Engineer: The target is DNA-3-methyladenine glycosylase from Phlebobranchia: MSRIKSGYNLRMSRKRIPPDDRRQTSKYFKPIPTPDKNKRIDDAFYHVGCQKTAKSLLGMTIARRLGGTTLRCKIVEVEVYTADDKSSHSYNLKQTKRNEAMFMKAGTLYVYMTYGMYYCMNISSAGKGDAVLLRAAEPLEGFEIMQENRAKSTSEKQKKNVTNGPSKLCQALAITKEQDKLDLSTSEEMWLEIGTAVNENEIITCKRIGLNEKRSGDWALKPLRFYIYGNPYVSFKDKLKENNRKI

The starting nanobody, numbered sequentially along its chain, is: QVQLVETGGGLVQPGGSLRLSCTASGYTADFSFDNWVRQAPGKGLEWLSGIITIDGATYYVDSVKGRFTISRDNAKNTLYLQMNSLQPDDTAVYFCARHESELGGLDDIDYWGQGTQVTVSS

This is the structural model for those sequences.
């Protein structure tokens, strides 16, 4: 059963350029966590509705295999998109070649490119056309490789902030359209693992980022972004919602 | 209402450099994706580079990566494009373009500048 699951065999389809023999990621080179924290999330996780799936993703680990190395991040910020949402690619159940993953089995990775250059990744959820955008994550393993995957420049002020935005996260994990439609329950390139559950009182609920009321109407204001209070990798904090938080 | 004004275009020899500027006036949103786009004679629009205001993340099309550098001075509300190693096929009208949403593409741009001509010729 747990034999090699390879819908995209990294040895066959990928040029073998593992990180150099300093594969240790300096401050993230730690022993593998307990089995409970490295356990792959199974298919049932994704079948509970988009908003519940989104909140449940907070604190879970996203894992990305690159050659002989696996990168890991803790998910800390997500957004919900549904088929009745004017902001969604699937608005009014419109299915296109770009957004096919939103209409596939729950737990399918949906990766798209915007502005011709940067990628965002989403996880399809129960309900046709529903998906959760991954906006930000906290690096757990493979930090130095993530830095290398981001554009490297001495003028790059964000050498430590490699995963605090949706396109930054994709760049750090080497995610492109090649990972679109991966089944996260079976893929050996990319999957989710059980992490540390996040209590409801640790979750900030606020409006989504980068939506325009002129295009999305009142949907741009709906509180469909969720993030872990106090985490430094959240891409943009809603100060008002944080100040009104109850413990 | 935001107005975008480009400057810094002109005639340059192959291998030369130019720095384009785009100054925004009027009130702007806290979030924006500021872009450089060009249109060569008889061609469509070509997106070149973008920068996100809230975190400074930059993006480039492969054909200009390493030669062009996008940057922004937030205090002056000014977007820049440093263009090095210019070649004749870089000849175009260069536009700055601002999008005040993370979603969409070039057809979703909220504000366009008037453009500045860059000509690379011996």
């Amino acid at each position: 059963m747990s034999r090699i699951k390879s819908g995209y065999n990294l040895r066959m389809s990928r040029k073998r350029i593992p990180p150099d023999d300093r594969r240790q990621t300096s401050k993230y080179f730690k022993p593998i966590p307990t089995p409970d924290k490295n356990k792959r999330i199974d298919d049932a996780f994704y079948h509970v509705g988009c908003q519940k799936t989104a909140k449940s993703l907070l604190g879970m680990t996203i894992a990305r295999r690159l050659g002989g190395t696996t990168l890991r991040c803790k998910i800390v910020e997500v957004e919900v998109y549904t088929a009745d949402d004017k902001s969604s690619h699937s608005y009014n159940l419109k299915q296109t070649k770009r957004n096919e993953a939103m209409f596939m089995k729950a737990g399918t990775l949906y990766v798209y490119m915007t502005y011709g250059m940067y990628y965002c990744m989403n996880i399809s959820s129960a309900g046709k056309g529903d998906a959760v955008l991954l906006r930000a994550a906290e690096p757990l393993e493979g930090f130095e490789i993530m830095q290398e995957n981001r554009a490297k420049s001495t003028s790059e002020k964000q050498k430590k902030n490699v995963t605090n935005g949706p396109s930054k996260l994709c760049q750090a994990l080497a995610i492109t359209k090649e990972q679109d439609k991966l089944d996260l329950s079976t893929s050996e390139e990319m999957w989710l693992e059980i992490g540390t559950a996040v209590n409801e009182n640790e979750i900030i609920t606020c409006k989504r980022i980068g939506l325009n009321e002129k295009r999305s109407g009142d949907w741009a204001l709906k509180p469909l972004r969720f993030y872990i209070y106090g985490n430094p990798y959240v891409s943009f904090k809603d100060k008002l919602k944080e100040n009104n938080r109850k413990i | 209402q935001v107005q975008l004004v480009e400057t810094g275009g002109g005639l340059v020899q192959p291998g030369g450099s130019l720095r384009l500027s785009c100054t925004a006036s009027g009130y702007t949103a806290d979030f924006s994706f500021d872009n450089w786009v060009r249109q060569a004679p008889g061609k469509g629009l070509e997106w070149l580079s973008g920068i996100i205001t809230i975190d400074g993340a930059t993006y480039y099309v492969d054909s200009v990566k390493g030669r062009f550098t996008i940057s922004r001075d937030n205090a002056k509300n000014t977007l820049y494009l440093q263009m090095n190693s210019l070649q004749p096929d870089d000849t175009a009208v260069y536009f700055c373009a601002r999008h005040e949403s993370e979603l969409g593409g070039l057809d979703d741009i909220d504000y366009w500048g008037q453009g500045t001509q860059v000509t690379v010729s011996s």

Analyst: Every structure and effect here comes from computational prediction, not measurement.

Engineer: The first round is D55->K + A57->Q in the binder's CDR2. D55 rests against target K168, which A57 only grazes. In the model, does this tighten or loosen the complex?

Analyst: It loosens the modelled complex, so the starting design remains the baseline. No reliable pose emerges. A lysine beside target K168 may be repelled, though the two mutations aren't separated here.

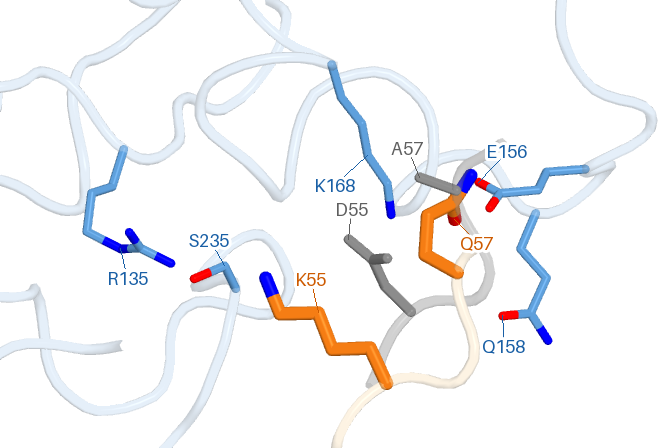
D55->K + A57->Q near target R135 and K168, with old side chains gray, new ones orange and target residues blue. In every panel, a dashed line is a polar contact in that particular model; the discussion ignores those that don't recur across predictions.

Engineer: In CDR3, S101 hydrogen-bonds to target Y115 and G210, and L103 lies against target S87 and L211. What happens to binding with S101->D + L103->G?

Analyst: It probably deteriorates, and the predicted placement becomes uncertain. Glycine removes a hydrophobic side chain, while aspartate may be unable to replace serine's bond to the target backbone.

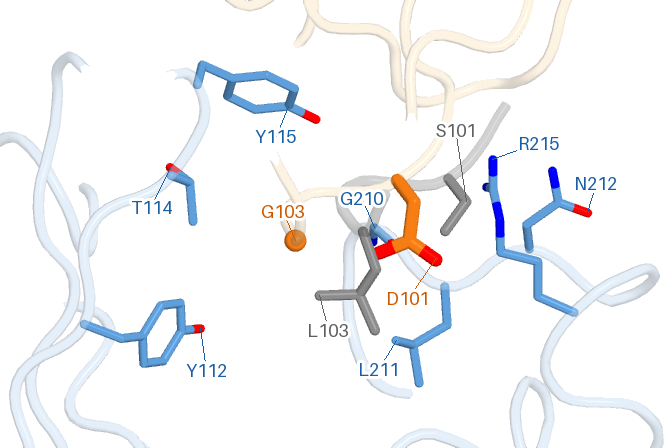
S101->D + L103->G with target Y115, G210 and L211.

Engineer: In CDR1, F31 contacts target G210, and F33 meets target Y115 and Y118. Tell me plainly whether F31->H + F33->M helps or harms.

Analyst: It harms predicted binding, leaving no dependable pose. The phenyl rings may cover this surface better than a polar histidine and a flexible methionine can.

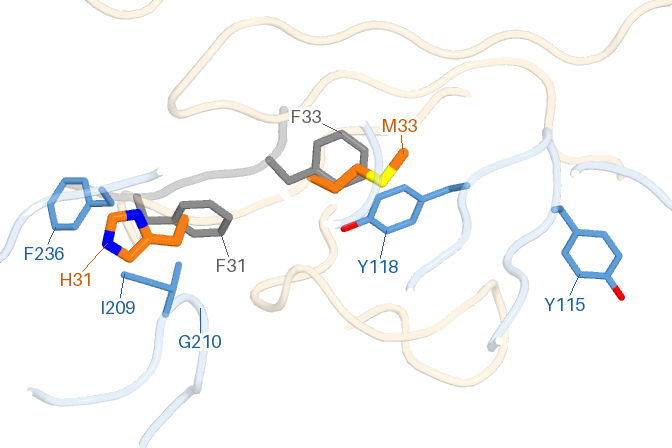
F31->H + F33->M with target Y115, Y118 and G210.

Engineer: Binder H99 hydrogen-bonds to target Y115, E102 forms a salt bridge with target R135, and L103 touches target S87 and L211. Does H99->G + E102->F + L103->P tighten the complex or loosen it?

Analyst: Neither; predicted binding is about level, and the baseline stays. The pose shifts, and G99 hardly reaches Y115. F102 keeps a backbone bond to target G210 and settles against Y118, C120, L133 and P166, while P103 meets target H89 and Y112. New hydrophobic packing may offset the lost polar bonds.

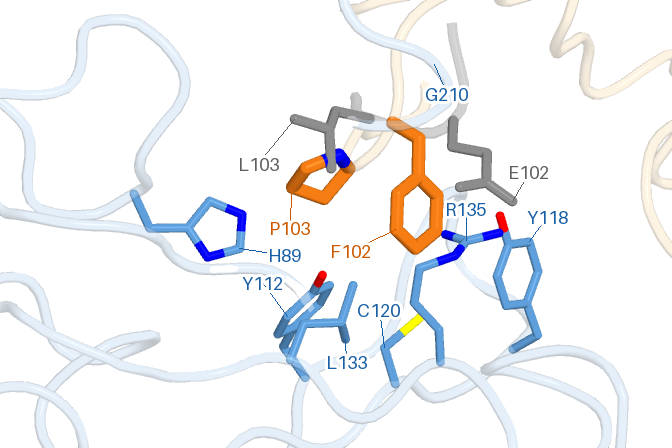
E102->F + L103->P with target H89, Y112, Y118 and R135.

Engineer: Binder E100 has no steady partner, and L103 still sits by target S87 and L211. How does binding respond to E100->I + L103->F?

Analyst: It is predicted to improve, and this becomes the baseline. F103 lies against target Y112 and L211, while I100 only brushes target G210 and N212. The binder shifts, bringing its D30 to target F236, its F33 to target M117, and its G104 into a backbone bond with target Y115. The larger ring plausibly fills the site better, but neither mutation is tested alone.

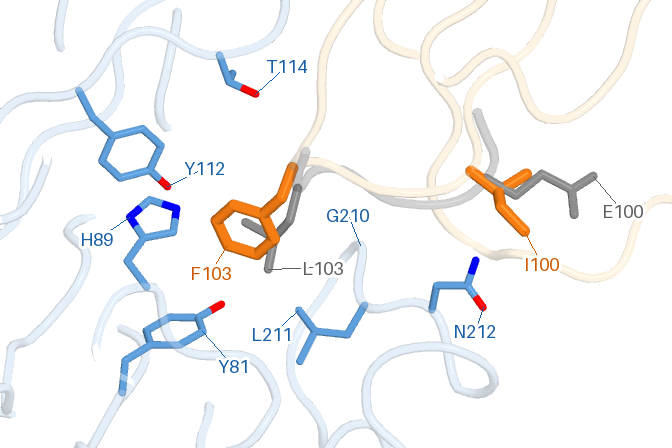
E100->I + L103->F with target Y112, L211 and N212.

Engineer: Binder D30 and I54 both lean on target F236. Does D30->N + I54->E help or harm?

Analyst: It harms predicted binding greatly, and no pose is trustworthy. Charged glutamate may be a poor substitute for isoleucine against an aromatic ring.

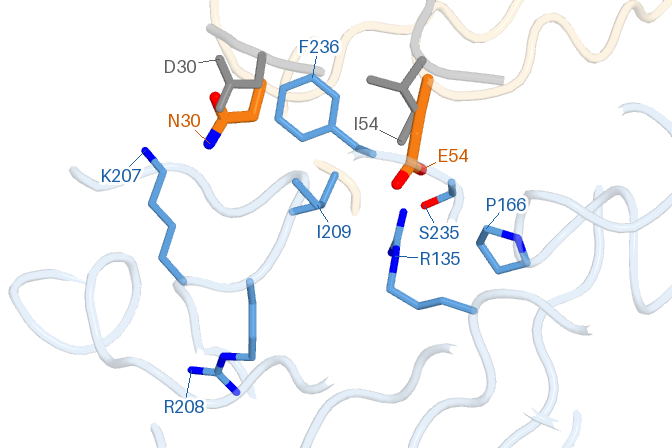
D30->N + I54->E laid onto the earlier pose, near target K207 and F236.

Engineer: Next is S101->V + G105->L + D108->N. S101 bonds to target Y115 and G210, while G105 and D108 lightly touch target Y115 and R215, respectively. Tighter or looser?

Analyst: Far looser in the model, with no clear placement. Valine lacks serine's hydroxyl, and leucine may crowd the loop where glycine fits, though the cause is unresolved.

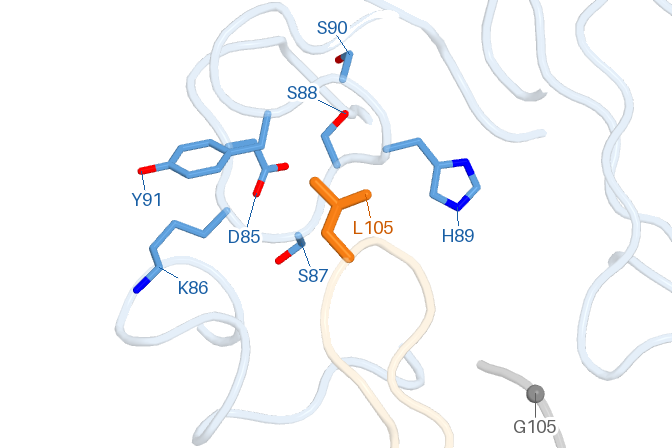
G105->L laid onto the earlier pose, near target S87, H89 and Y91.

Engineer: Binder E102 pairs with target R135 and bonds to the G210 backbone, while D110 skims target N212 and R215. What happens with E102->L + D110->S?

Analyst: Predicted binding deteriorates sharply, and the new contacts can't be read reliably. Both mutations remove acids near target arginines, and leucine may lack the compensating packing that phenylalanine finds at 102.

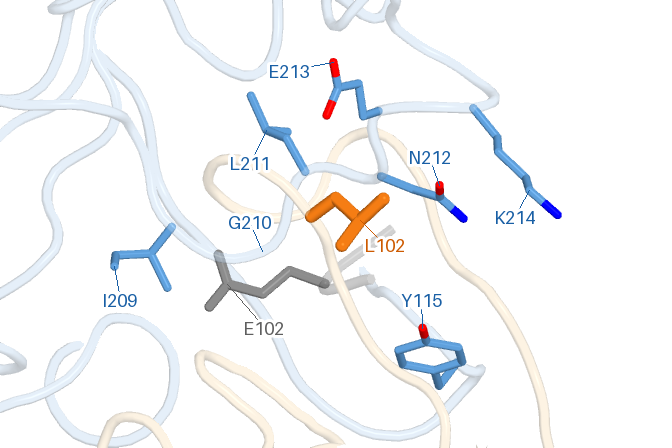
E102->L laid onto the earlier pose, near target Y115, G210 and N212.

Engineer: Binder A57 now rests on target K168, and G105 just reaches target Y115. Plainly, does A57->Q + G105->D help or harm?

Analyst: It helps in the prediction, and both mutations enter the baseline. Q57 keeps the K168 contact and hydrogen-bonds to target R150, while D105 remains marginal. The pose shifts: framework L45 and W47 form backbone bonds with target K5, although binder D55 and Y59 lose hydrogen bonds to target K168 and S167. Glutamine's reach and the added framework contacts may explain the gain. It also suggests D55->K is the liability in the first round, though the backgrounds differ.

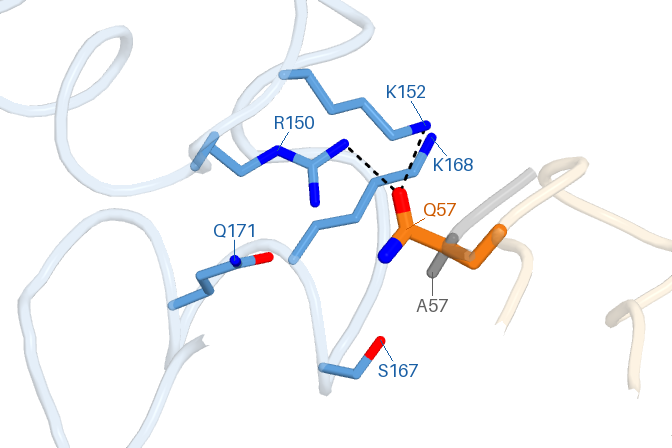
A57->Q with target R150 and K168.

Engineer: Binder E102 holds target R135, Y118 and G210, and I109 touches target I4. Does E102->L + I109->V tighten or loosen the complex?

Analyst: It loosens the modelled complex severely, with no credible pose. Leucine at 102 now accompanies two large losses, here with a conservative partner mutation, which points to an uncompensated loss of the salt bridge.

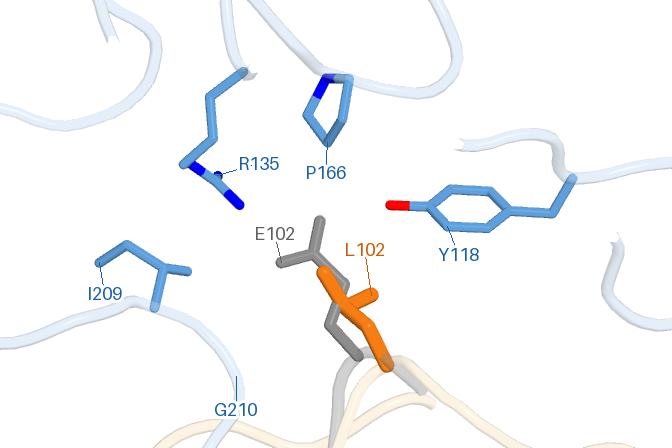
E102->L with target Y118, R135 and G210.

Engineer: Binder F31 covers target I209 and G210, and the G104 backbone bonds to target T114 and Y115. What does F31->P + G104->P do to binding?

Analyst: Binding is expected to fall steeply, and the placement is unresolved. Proline restricts the backbone and has no amide hydrogen to donate, which could disrupt the bonds at 104. The aromatic ring at 31 is lost too.

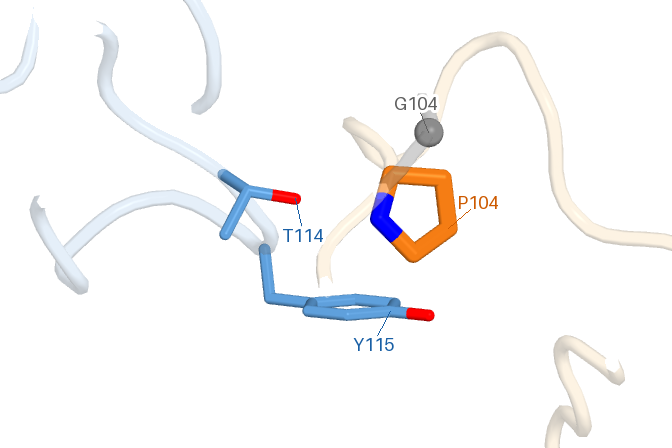
G104->P with target T114 and Y115.

Engineer: Binder H99 contacts target Y115, F103 nestles among target Y112, C120 and L133, and D108 pairs with target R215. Is H99->F + F103->G + D108->E a help or a harm?

Analyst: A large predicted harm, without a settled pose. Emptying the hydrophobic site at 103 is a likely cause, consistent with the earlier glycine there, but the other mutations may contribute.

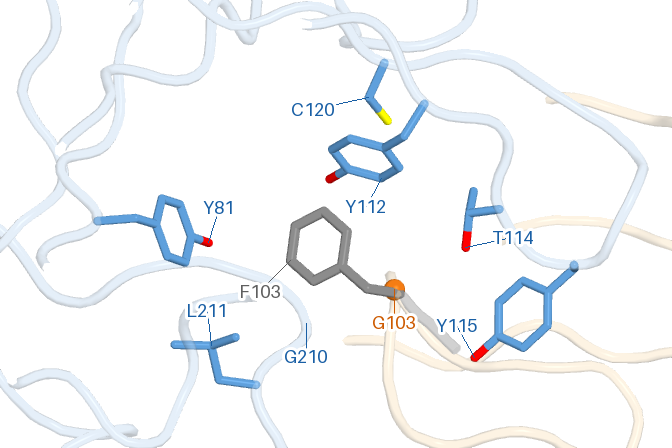
F103->G with target Y112, C120 and L211.

Engineer: Consider H99->L + I100->E + E102->F. H99 touches target Y115, I100 touches target N212, and E102 bridges to target R135. Does the complex tighten or loosen?

Analyst: It loosens in the model. L99 keeps the Y115 contact, E100 makes a backbone hydrogen bond to N212, and F102 trades the salt bridge for target Y118, C120 and P166. As the pose shifts, binder D30 leaves target F236 and L45 leaves target I4 and K5. The ring seems to fit locally, but perhaps without repaying those losses.

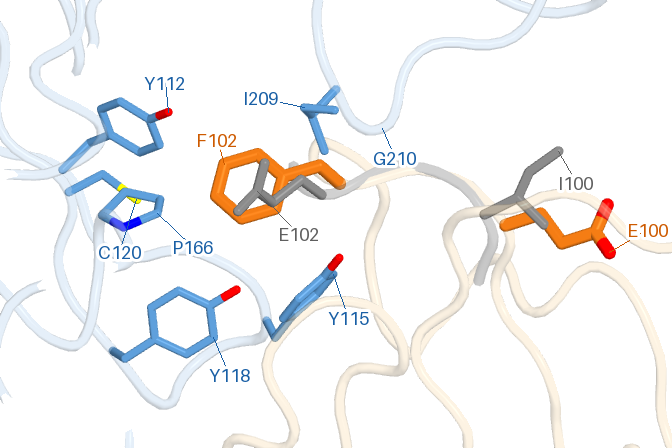
I100->E + E102->F with target Y118, C120 and P166.

Engineer: Binder D30 forms a salt bridge with target K207 and touches F236, while G104 bonds to target T114 and Y115. What happens with D30->E + G104->A?

Analyst: Binding probably deteriorates a great deal, as the prediction finds no firm pose. Glutamate keeps the charge, so I suspect that even a methyl group disturbs the loop at 104, though the longer acid could also matter.

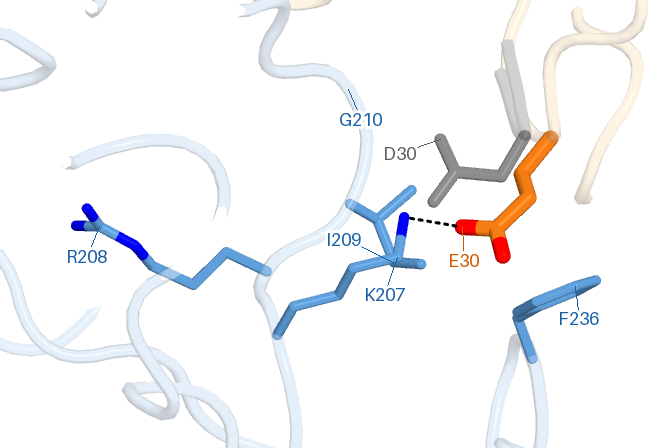
D30->E with target K207 and F236.

Engineer: Binder F31 lies on target I209 and G210, and F33 on target Y115 and M117. Does F31->R + F33->Y help or harm?

Analyst: It harms predicted binding badly, and no contacts can be assigned with confidence. Arginine brings positive charge toward an already basic target, and tyrosine's hydroxyl may not fit at 33.

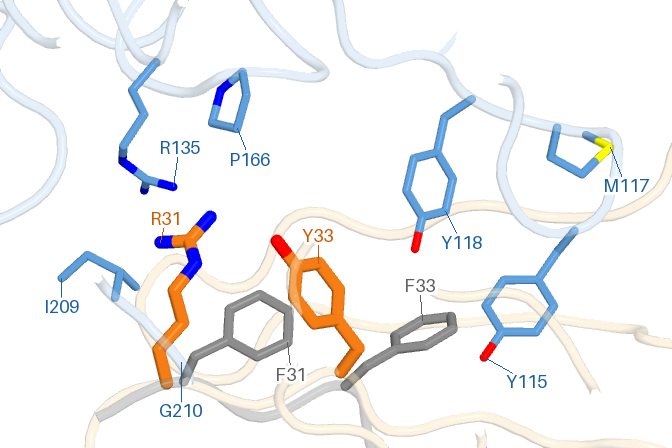
F31->R + F33->Y with target Y115, M117, I209 and G210.

Engineer: With F31 still on target I209 and G210, I100 on target N212, and G104 bonded to target T114 and Y115, is F31->M + I100->T + G104->E tighter or looser?

Analyst: Much looser in the model, with no convincing arrangement. Proline, alanine and glutamate at 104 all accompany large losses, suggesting that the loop needs glycine, although each comes with other mutations.

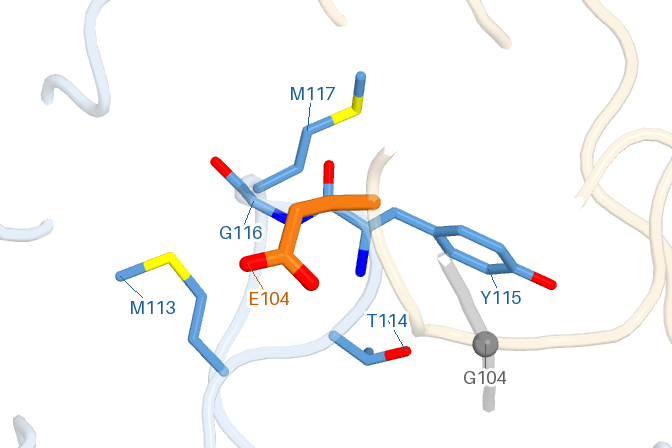
G104->E laid onto the earlier pose, near target T114, Y115 and G116.

Engineer: Binder F31 and I100 have those same contacts, and H99 rests against target Y115. What happens to binding with F31->Y + H99->N + I100->E?

Analyst: It is predicted to improve, making this the baseline. Y31 stays on target G210, N99 hydrogen-bonds to target Y115, and E100 only skirts target G210, L211 and N212. Binder L106 gains contact with Y115, while G104 loses its bond to target T114 and I109 leaves target I4. Keeping a ring at 31 while adding a bond at 99 may be the benefit, but no single mutation can take the credit.

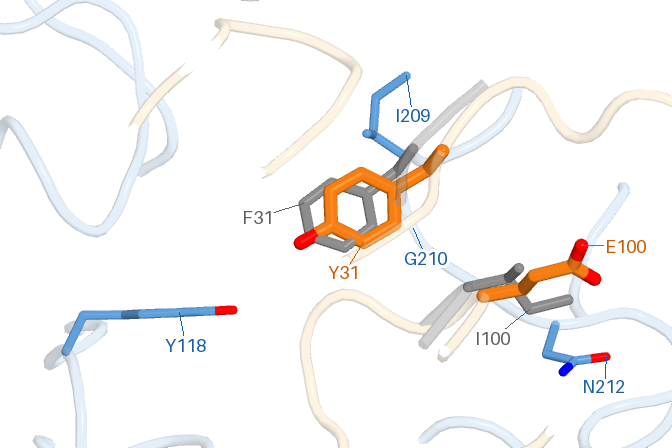
F31->Y + I100->E with target I209, G210 and N212.

Engineer: Which design is best overall?

Analyst: That one, predicted to bind far better than the start, with moderate confidence in its interface. It carries F31->Y + A57->Q + H99->N + L103->F + G105->D, with position 100 back to glutamate: QVQLVETGGGLVQPGGSLRLSCTASGYTADYSFDNWVRQAPGKGLEWLSGIITIDGQTYYVDSVKGRFTISRDNAKNTLYLQMNSLQPDDTAVYFCARNESEFGDLDDIDYWGQGTQVTVSS

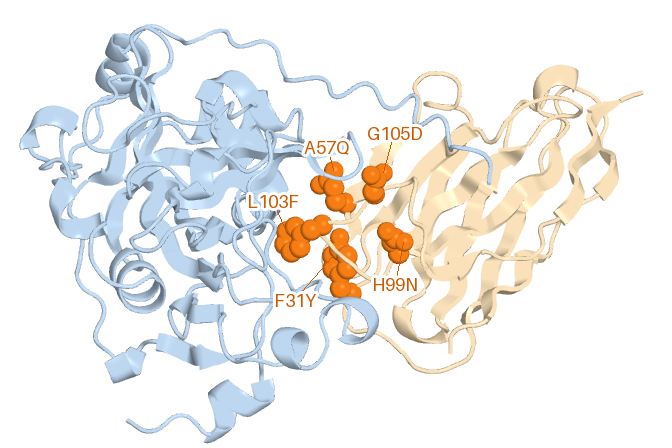
The whole final complex, with the target pale blue, the binder pale orange and side chains that differ from the start as orange spheres.

Engineer: What does this target want from a binder?

Analyst: The predictions favor a CDR3 with glutamate at 102 for target R135, phenylalanine at 103 for the hydrophobic site around target Y112, and glycine at 104 against the target's Y115 backbone. Small polar residues at 99 and 101 also bond to Y115. In CDR1, they favor phenylalanine or tyrosine at 31 and phenylalanine at 33.

Around that core, binder aspartates meet target bases: D30 with K207, D55 with K168, D107 with R3, and D108 and D110 with R215. Binder Q57 reaches target R150, and framework L45 and W47 hold the target's N-terminal stretch.

The predictions disfavor positive charge at 31 or 55, leucine at 102, glycine at 103 and added bulk at 104. Since the mutations always come in groups, each of these preferences is an inference.